# Fitting a minibinder to an AIR9-like protein

How do you cover a protein surface that mixes greasy side chains, charges and exposed backbone? A binder has to shelter the nonpolar patches while leaving each polar group a partner or access to water. That is the problem posed by the strands and loops of this site on an AIR9-like A9 domain-containing protein from fabids.

The structures here are computed rather than measured, so every effect on binding is a prediction.

Target sequence: MKKLLLFLKGPGIENFQIIGDAIPGNKLLGCGYPVRGTSLCMFQWVRHLQDGTRQYIEGATNPEYIVTADDVDKIIAVECIPMDDQGRQGDIVRLFANDQSKIKCGTRPISQENDKKSVGKDNLDKKTN

Starting minibinder, 92 residues: ELTFKVRLGDGGEVRSDPYSVESRELEEDTWLVRISGPLKSEEDADEELREYKRLGREAVEELRRDEPSVRLLNMEAAVFGDTVYVYLRVRR

Here is the predicted structure of the unmutated complex.
Amino acid sequence: MKKLLLFLKGPGIENFQIIGDAIPGNKLLGCGYPVRGTSLCMFQWVRHLQDGTRQYIEGATNPEYIVTADDVDKIIAVECIPMDDQGRQGDIVRLFANDQSKIKCGTRPISQENDKKSVGKDNLDKKTN
Amino acid sequence: ELTFKVRLGDGGEVRSDPYSVESRELEEDTWLVRISGPLKSEEDADEELREYKRLGREAVEELRRDEPSVRLLNMEAAVFGDTVYVYLRVRR
Repeated sequence: MKKLLLFLKGPGIENFQIIGDAIPGNKLLGCGYPVRGTSLCMFQWVRHLQDGTRQYIEGATNPEYIVTADDVDKIIAVECIPMDDQGRQGDIVRLFANDQSKIKCGTRPISQENDKKSVGKDNLDKKTN
Repeated sequence: ELTFKVRLGDGGEVRSDPYSVESRELEEDTWLVRISGPLKSEEDADEELREYKRLGREAVEELRRDEPSVRLLNMEAAVFGDTVYVYLRVRR
């Protein structure tokens, strides 16, 4: 009986996914469907090293992330903390890019920028300093 | 300067009028800190958001004086109704 309130979940994101090809120079976009009142998300991109260490990528706090040479041979993930308009936060949602596979080197100069979709654009871009 | 102090691992809400501060442990060695306070004027909301973000950075610097390993991973701020919220993701 006293556990019934645990079924009331806070804000969340459904169908969270990463769009884009995970090769150096390309943009990845974390996006999903806000649920239970979500109006803001905190993003953090994370590099998983071969030794199992997690490295929080400094400054990589946007839904967009440009893959770099430092990501080669590592697994990239994005973490999202959903928040509602009453100041409540939900559980972390985590997703791995590249089907949880290591980023591979092999990029040649390419001017193709075909994945600049705004699908994951939420109107909560409050990242001014 | 600051009229409140952030403490990691407390879990509870601490009020220091006009501000309220809550911290909640996330996964391994990371916390989410929420600082909230009044929005004085909707016309000045962008300026007030900047001031609240400055307060958030200053609060982390104060925390680092006691716990030098703490790092600020991310900060977001938003206005909901008449309240400004600043969220700080920190690691120890």

Each variant is built from the best design so far and compared with it.

## 1. N74Q and V86L

With N74Q and V86L, predicted binding is far weaker. Binder N74, on strand 4, rests against target M42 and T61 and hydrogen-bonds to the backbone of target F43, while binder V86 makes no lasting contact. The variant cannot be placed reliably on the target. Glutamine may be too long for that hydrogen bond, though leucine could also disturb the binder's own packing.

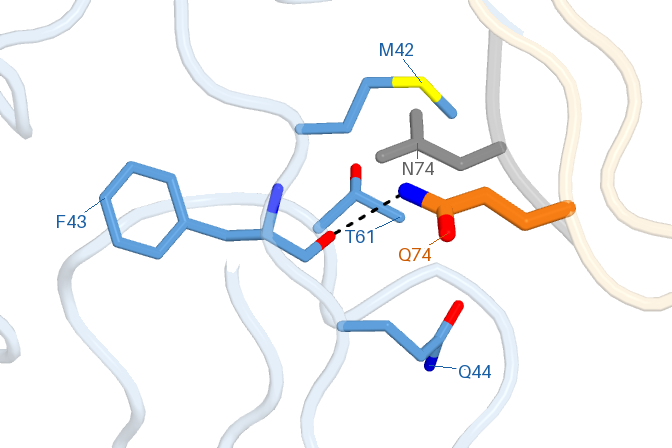
N74Q near target M42, F43, Q44 and T61, with the old side chain gray, the new one orange and target residues blue. The close-ups each come from a single predicted structure, whose polar contacts are dashed; only those that persist from model to model count as bonds in the text.

## 2. Y85Q and Y87F

Y85Q and Y87F, both on strand 5, rank lower than the start. Binder Y85 lies against target Q86 and G87, which glutamine only grazes. At binder position 87, phenylalanine still meets target M42, M83 and G87, but loses target L40 and the hydrogen bond to G87's backbone. Binder R34 loses its bond to that backbone too. A looser hold on this loop is a plausible cause.

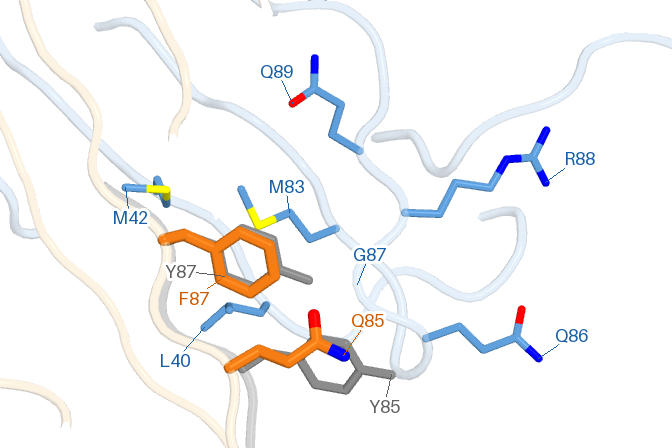
Y85Q and Y87F with target L40, M42, M83 and Q86 through Q89.

## 3. R34K and Y85R

The R34K and Y85R variant is predicted to bind better and becomes the best design so far. On binder strand 3, K34 keeps arginine's hydrogen bond to the target G87 backbone and adds one to target Q89. Binder R85 preserves tyrosine's packing against target Q86 and G87 and bonds to the backbone of target D85. Together, these gains seem to outweigh two losses: binder F80's contact with target D84, and binder Y87's backbone hydrogen bond.

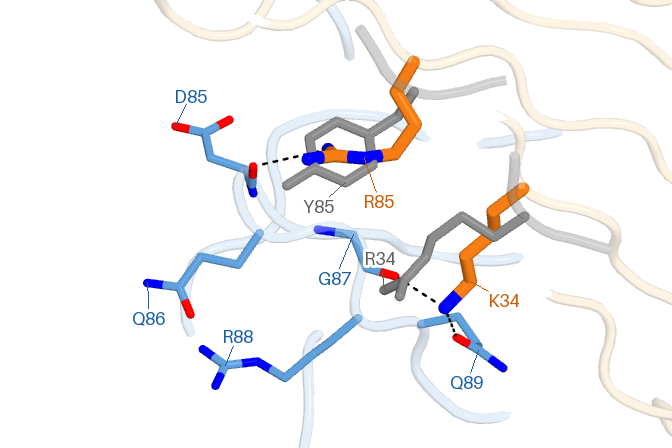
R34K and Y85R beside the target loop from D85 to Q89.

## 4. E27R

E27R ranks far lower. Binder E27, on strand 2, touches target I92 and forms a salt bridge with target R94. With arginine there, no dependable binding arrangement emerges. Reversing the charge probably turns attraction to R94 into repulsion.

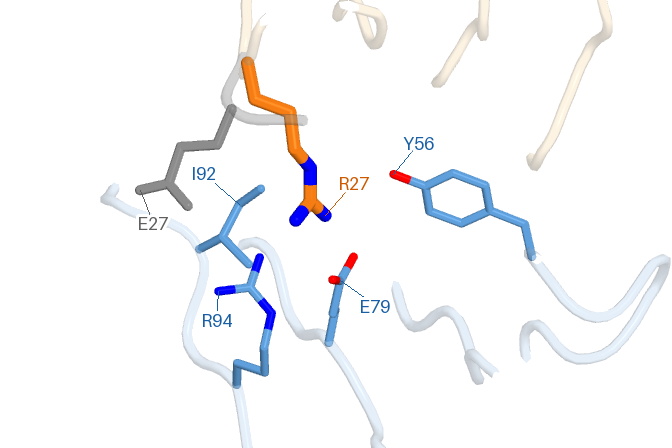
E27R laid onto the earlier design's pose, with target Y56, E79, I92 and R94.

## 5. E43A

E43A leaves predicted binding about the same and is not kept. Neither glutamate nor alanine at this binder loop position holds a contact with the target, which fits the lack of effect.

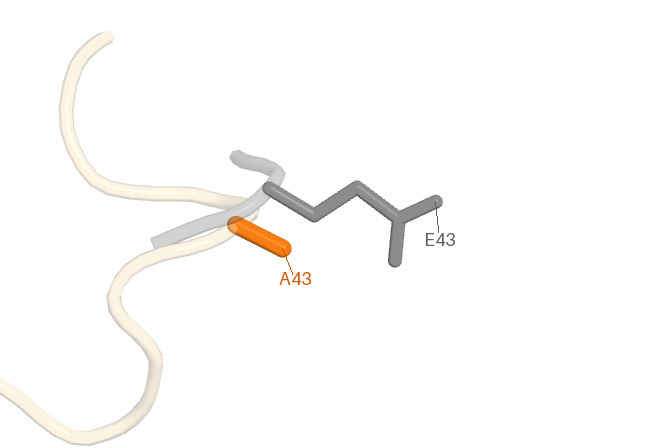
E43A, with no target residue close enough to draw.

## 6. K34N and N74G

Combining K34N with N74G makes predicted binding much weaker, and the binder's placement becomes uncertain. Asparagine is probably too short to reproduce lysine's hydrogen bonds to target G87 and Q89. Glycine removes the side chain that sits by target M42, F43 and T61. Either loss could be responsible.

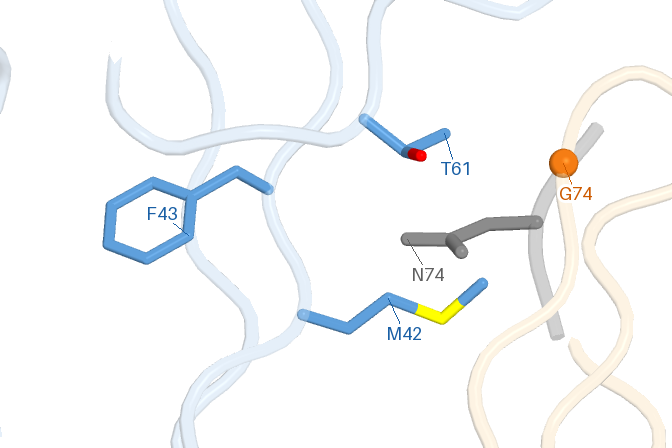
N74G beside target M42, F43 and T61.

## 7. E27M and E76G

E27M with E76G ranks about level, and neither is carried forward. Methionine gives up binder E27's contacts with target I92 and R94. On strand 4, binder E76 lies against target L40 and M42, which glycine merely brushes.

The binder also shifts, losing contacts that include its N74 hydrogen bond, while its R24 and K53 find bonds to the target G87 backbone and target N62, respectively. These may compensate, so the tie need not mean that the glutamates contribute nothing.

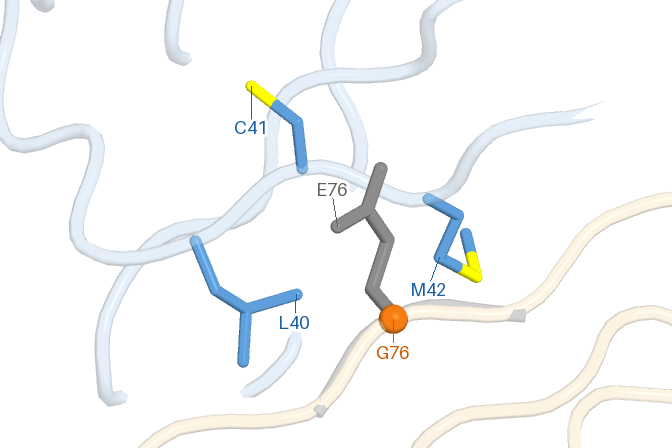
E76G near target L40, C41 and M42, with the old binder laid onto the new pose.

## 8. E76Q and R85M

Predicted binding is essentially unchanged by E76Q and R85M, so both are set aside. Glutamine, similar to glutamate in shape but neutral, keeps target M42 and loses target L40. Methionine cannot make arginine's bond to the target D85 backbone and only skims target G87. The contacts do not explain why these losses cost so little.

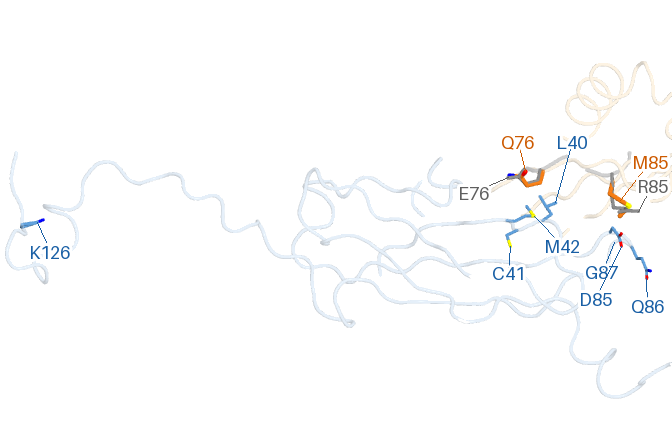
E76Q and R85M with target residues including L40, M42, D85, Q86 and G87.

## 9. A78E

A78E is predicted to bind about equally well and is not retained. The alanine on binder strand 4 has no regular partner, and the longer glutamate just reaches target S39, L40 and D84. Such glancing contact apparently adds little.

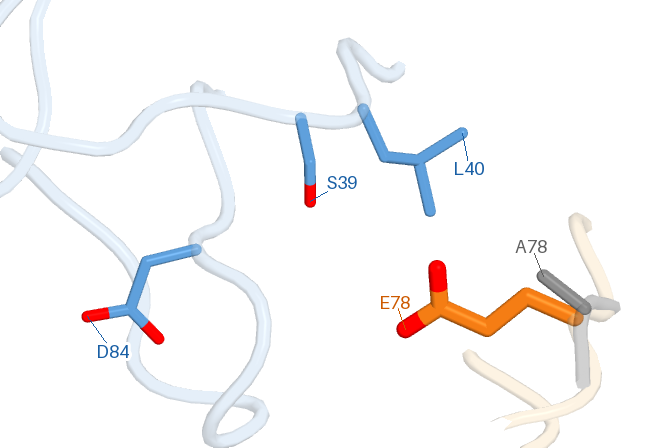
A78E near target S39, L40 and D84.

## 10. L26F and E76Y

L26F plus E76Y is predicted to bind far worse. Beforehand, binder L26 on strand 2 lightly touches target I81 and I92, and binder E76 rests on target L40 and M42. Afterward, there is no trustworthy model of the complex. Although these neighbors are nonpolar, one or both rings may be too bulky to fit.

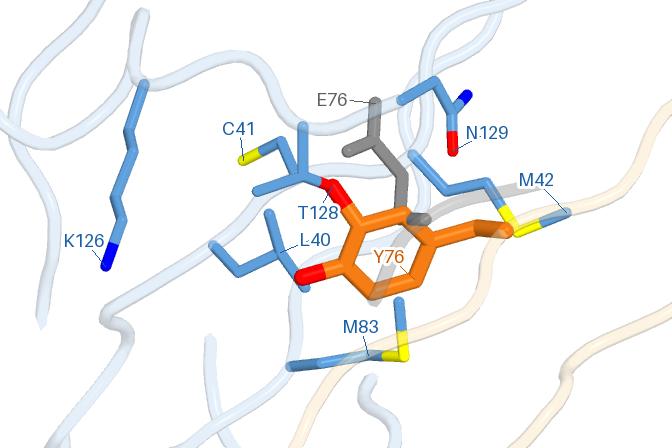
E76Y with target residues including L40, C41, M42 and M83.

## 11. F80E

F80E ranks higher and joins the best design so far. On binder strand 4, both the old ring and the new glutamate lie against target D85. The contacts leave the gain unexplained, especially as two acids would ordinarily repel. One possibility is that a polar side chain suits this polar loop better than a greasy ring.

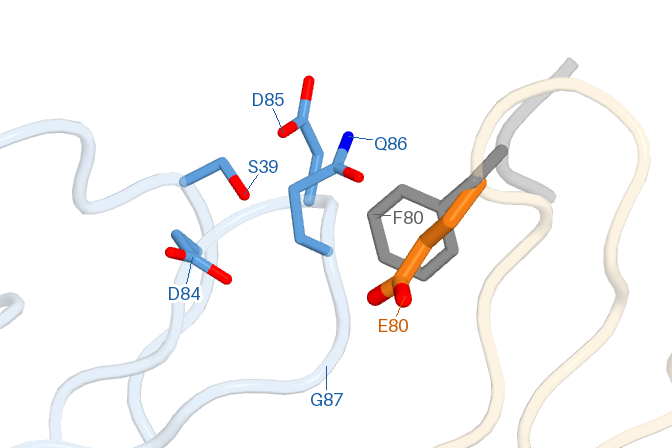
F80E beside target S39, D84, D85, Q86 and G87.

## 12. E80V and Y87F

With E80V and Y87F, the design ranks much lower. The short valine scarcely reaches target D85, where glutamate packs. Binder F87 keeps target M42, M83 and G87 but loses target L40, and binder R85 slips off target G87. Both variants containing Y87F fare worse, suggesting that the tyrosine hydroxyl matters, although neither isolates it.

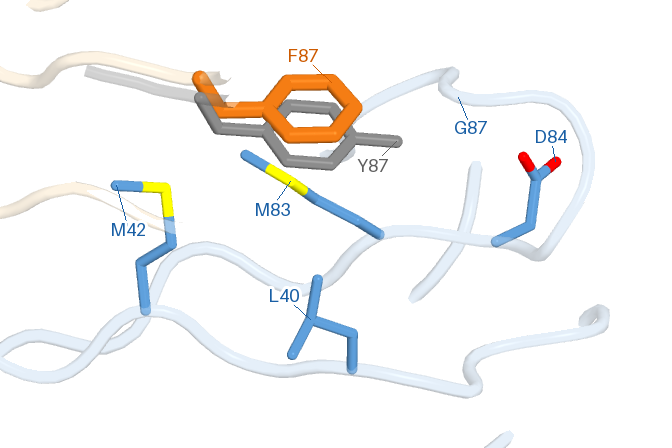
Y87F among target L40, M42, M83, D84 and G87.

## 13. E80N and R85Y

E80N and R85Y together give far weaker predicted binding. Locally, little looks amiss: asparagine keeps the contact with target D85 and adds a bond to its backbone, while tyrosine covers target Q86 and G87 as arginine does. Elsewhere, binder K34 gains packing on target G87 but loses its bond to target Q89, and binder Y87 leaves target L40. These indirect losses may contribute, but hardly explain the size of the drop.

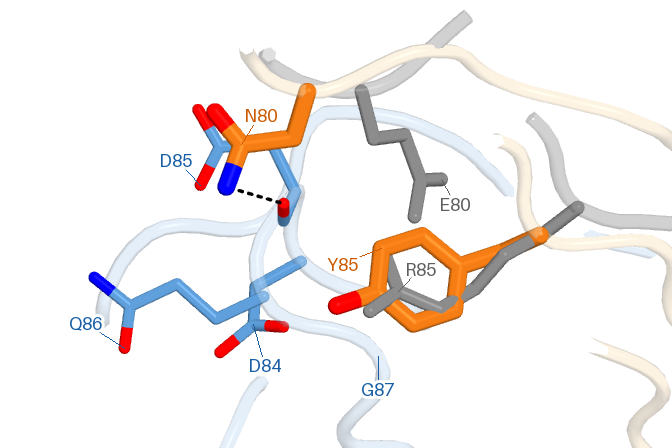
E80N and R85Y along target D84, D85, Q86 and G87.

## 14. T30N and E62Q

T30N with E62Q is predicted to bind better, and both are carried forward. On binder strand 3, threonine simply leans on target Y56, whereas asparagine hydrogen-bonds to it. Binder position 62, in helix 1, has no persistent target contact in either form. The new bond is the more visible explanation, but the helix substitution cannot be excluded.

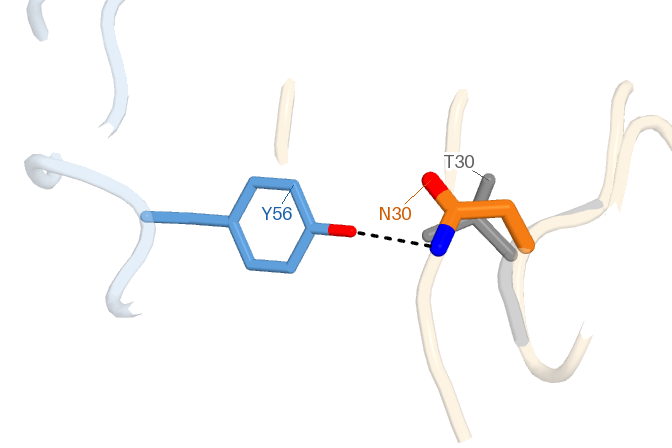
T30N beside target Y56.

## 15. R85M

R85M on its own ranks lower. In the best design so far, binder R85 lies along target Q86 and G87 and bonds to the Q86 backbone. Methionine, which has no side-chain hydrogen-bond donor, maintains none of these contacts. The same substitution is tolerated alongside E76Q in variant 8, so its cost appears to depend on the surrounding sequence.

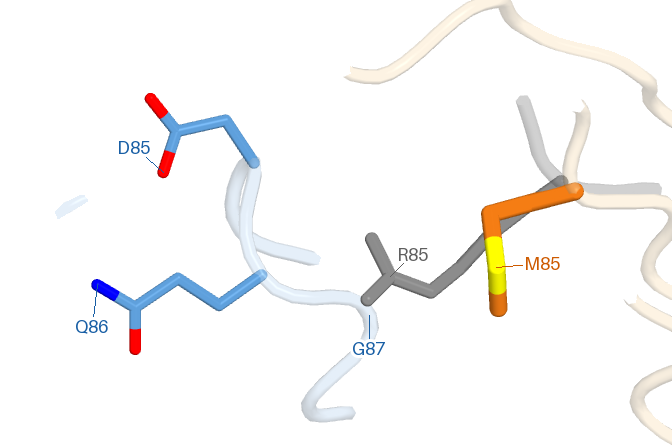
R85M near target D85, Q86 and G87.

## 16. R89M and R91L

R89M and R91L, on strand 5, make little difference to predicted binding and are not adopted. Methionine gives up arginine's salt bridge to target E79, keeps target I81 and adds target M42 and Q44. Leucine packs against target Y56 as binder R91 does. Meanwhile, binder L26 settles onto target I81, and binder E27 replaces N30 as Y56's hydrogen-bond partner. Extra packing may offset the lost charge pair.

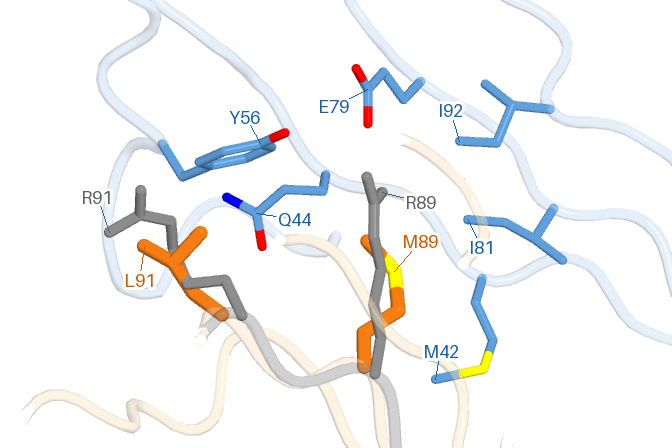
R89M and R91L with target M42, Q44, Y56, E79, I81 and I92.

## What this target wants

The best design overall is variant 14, which carries T30N, R34K, E62Q, F80E and Y85R. It ranks far higher than the start, and its interface is modeled with confidence.

Final sequence: ELTFKVRLGDGGEVRSDPYSVESRELEEDNWLVKISGPLKSEEDADEELREYKRLGREAVEQLRRDEPSVRLLNMEAAVEGDTVRVYLRVRR

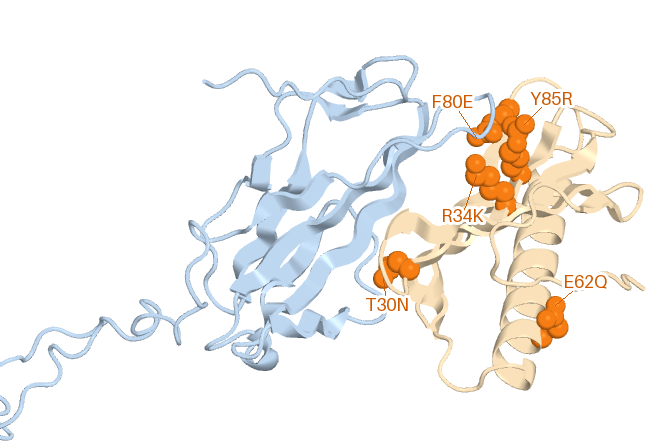
The final complex, with the target pale blue, the binder pale orange and side chains that differ from the start as orange spheres.

The predictions favor nonpolar packing bordered by hydrogen bonds. Binder Y87 covers target L40, M42 and M83, with binder L32 also on M83. Binder N74 offers a short amide beside the target F43 backbone. Every variant replacing Y87 or N74 ranks lower, though always with a second substitution present.

Along the target's D85 to Q89 loop, the predictions favor long hydrogen-bond donors, binder K34 and R85, and glutamate over phenylalanine at binder position 80. Near target Y56, asparagine at binder position 30 looks useful. Binder positions 89 and 91 accept either the two arginines or a nonpolar pair.

The predictions argue against a positive charge at binder position 27, where glutamate pairs with target R54 and R94. They also disfavor paired aromatic rings at binder positions 26 and 76, and shortening binder positions 34 and 74 together.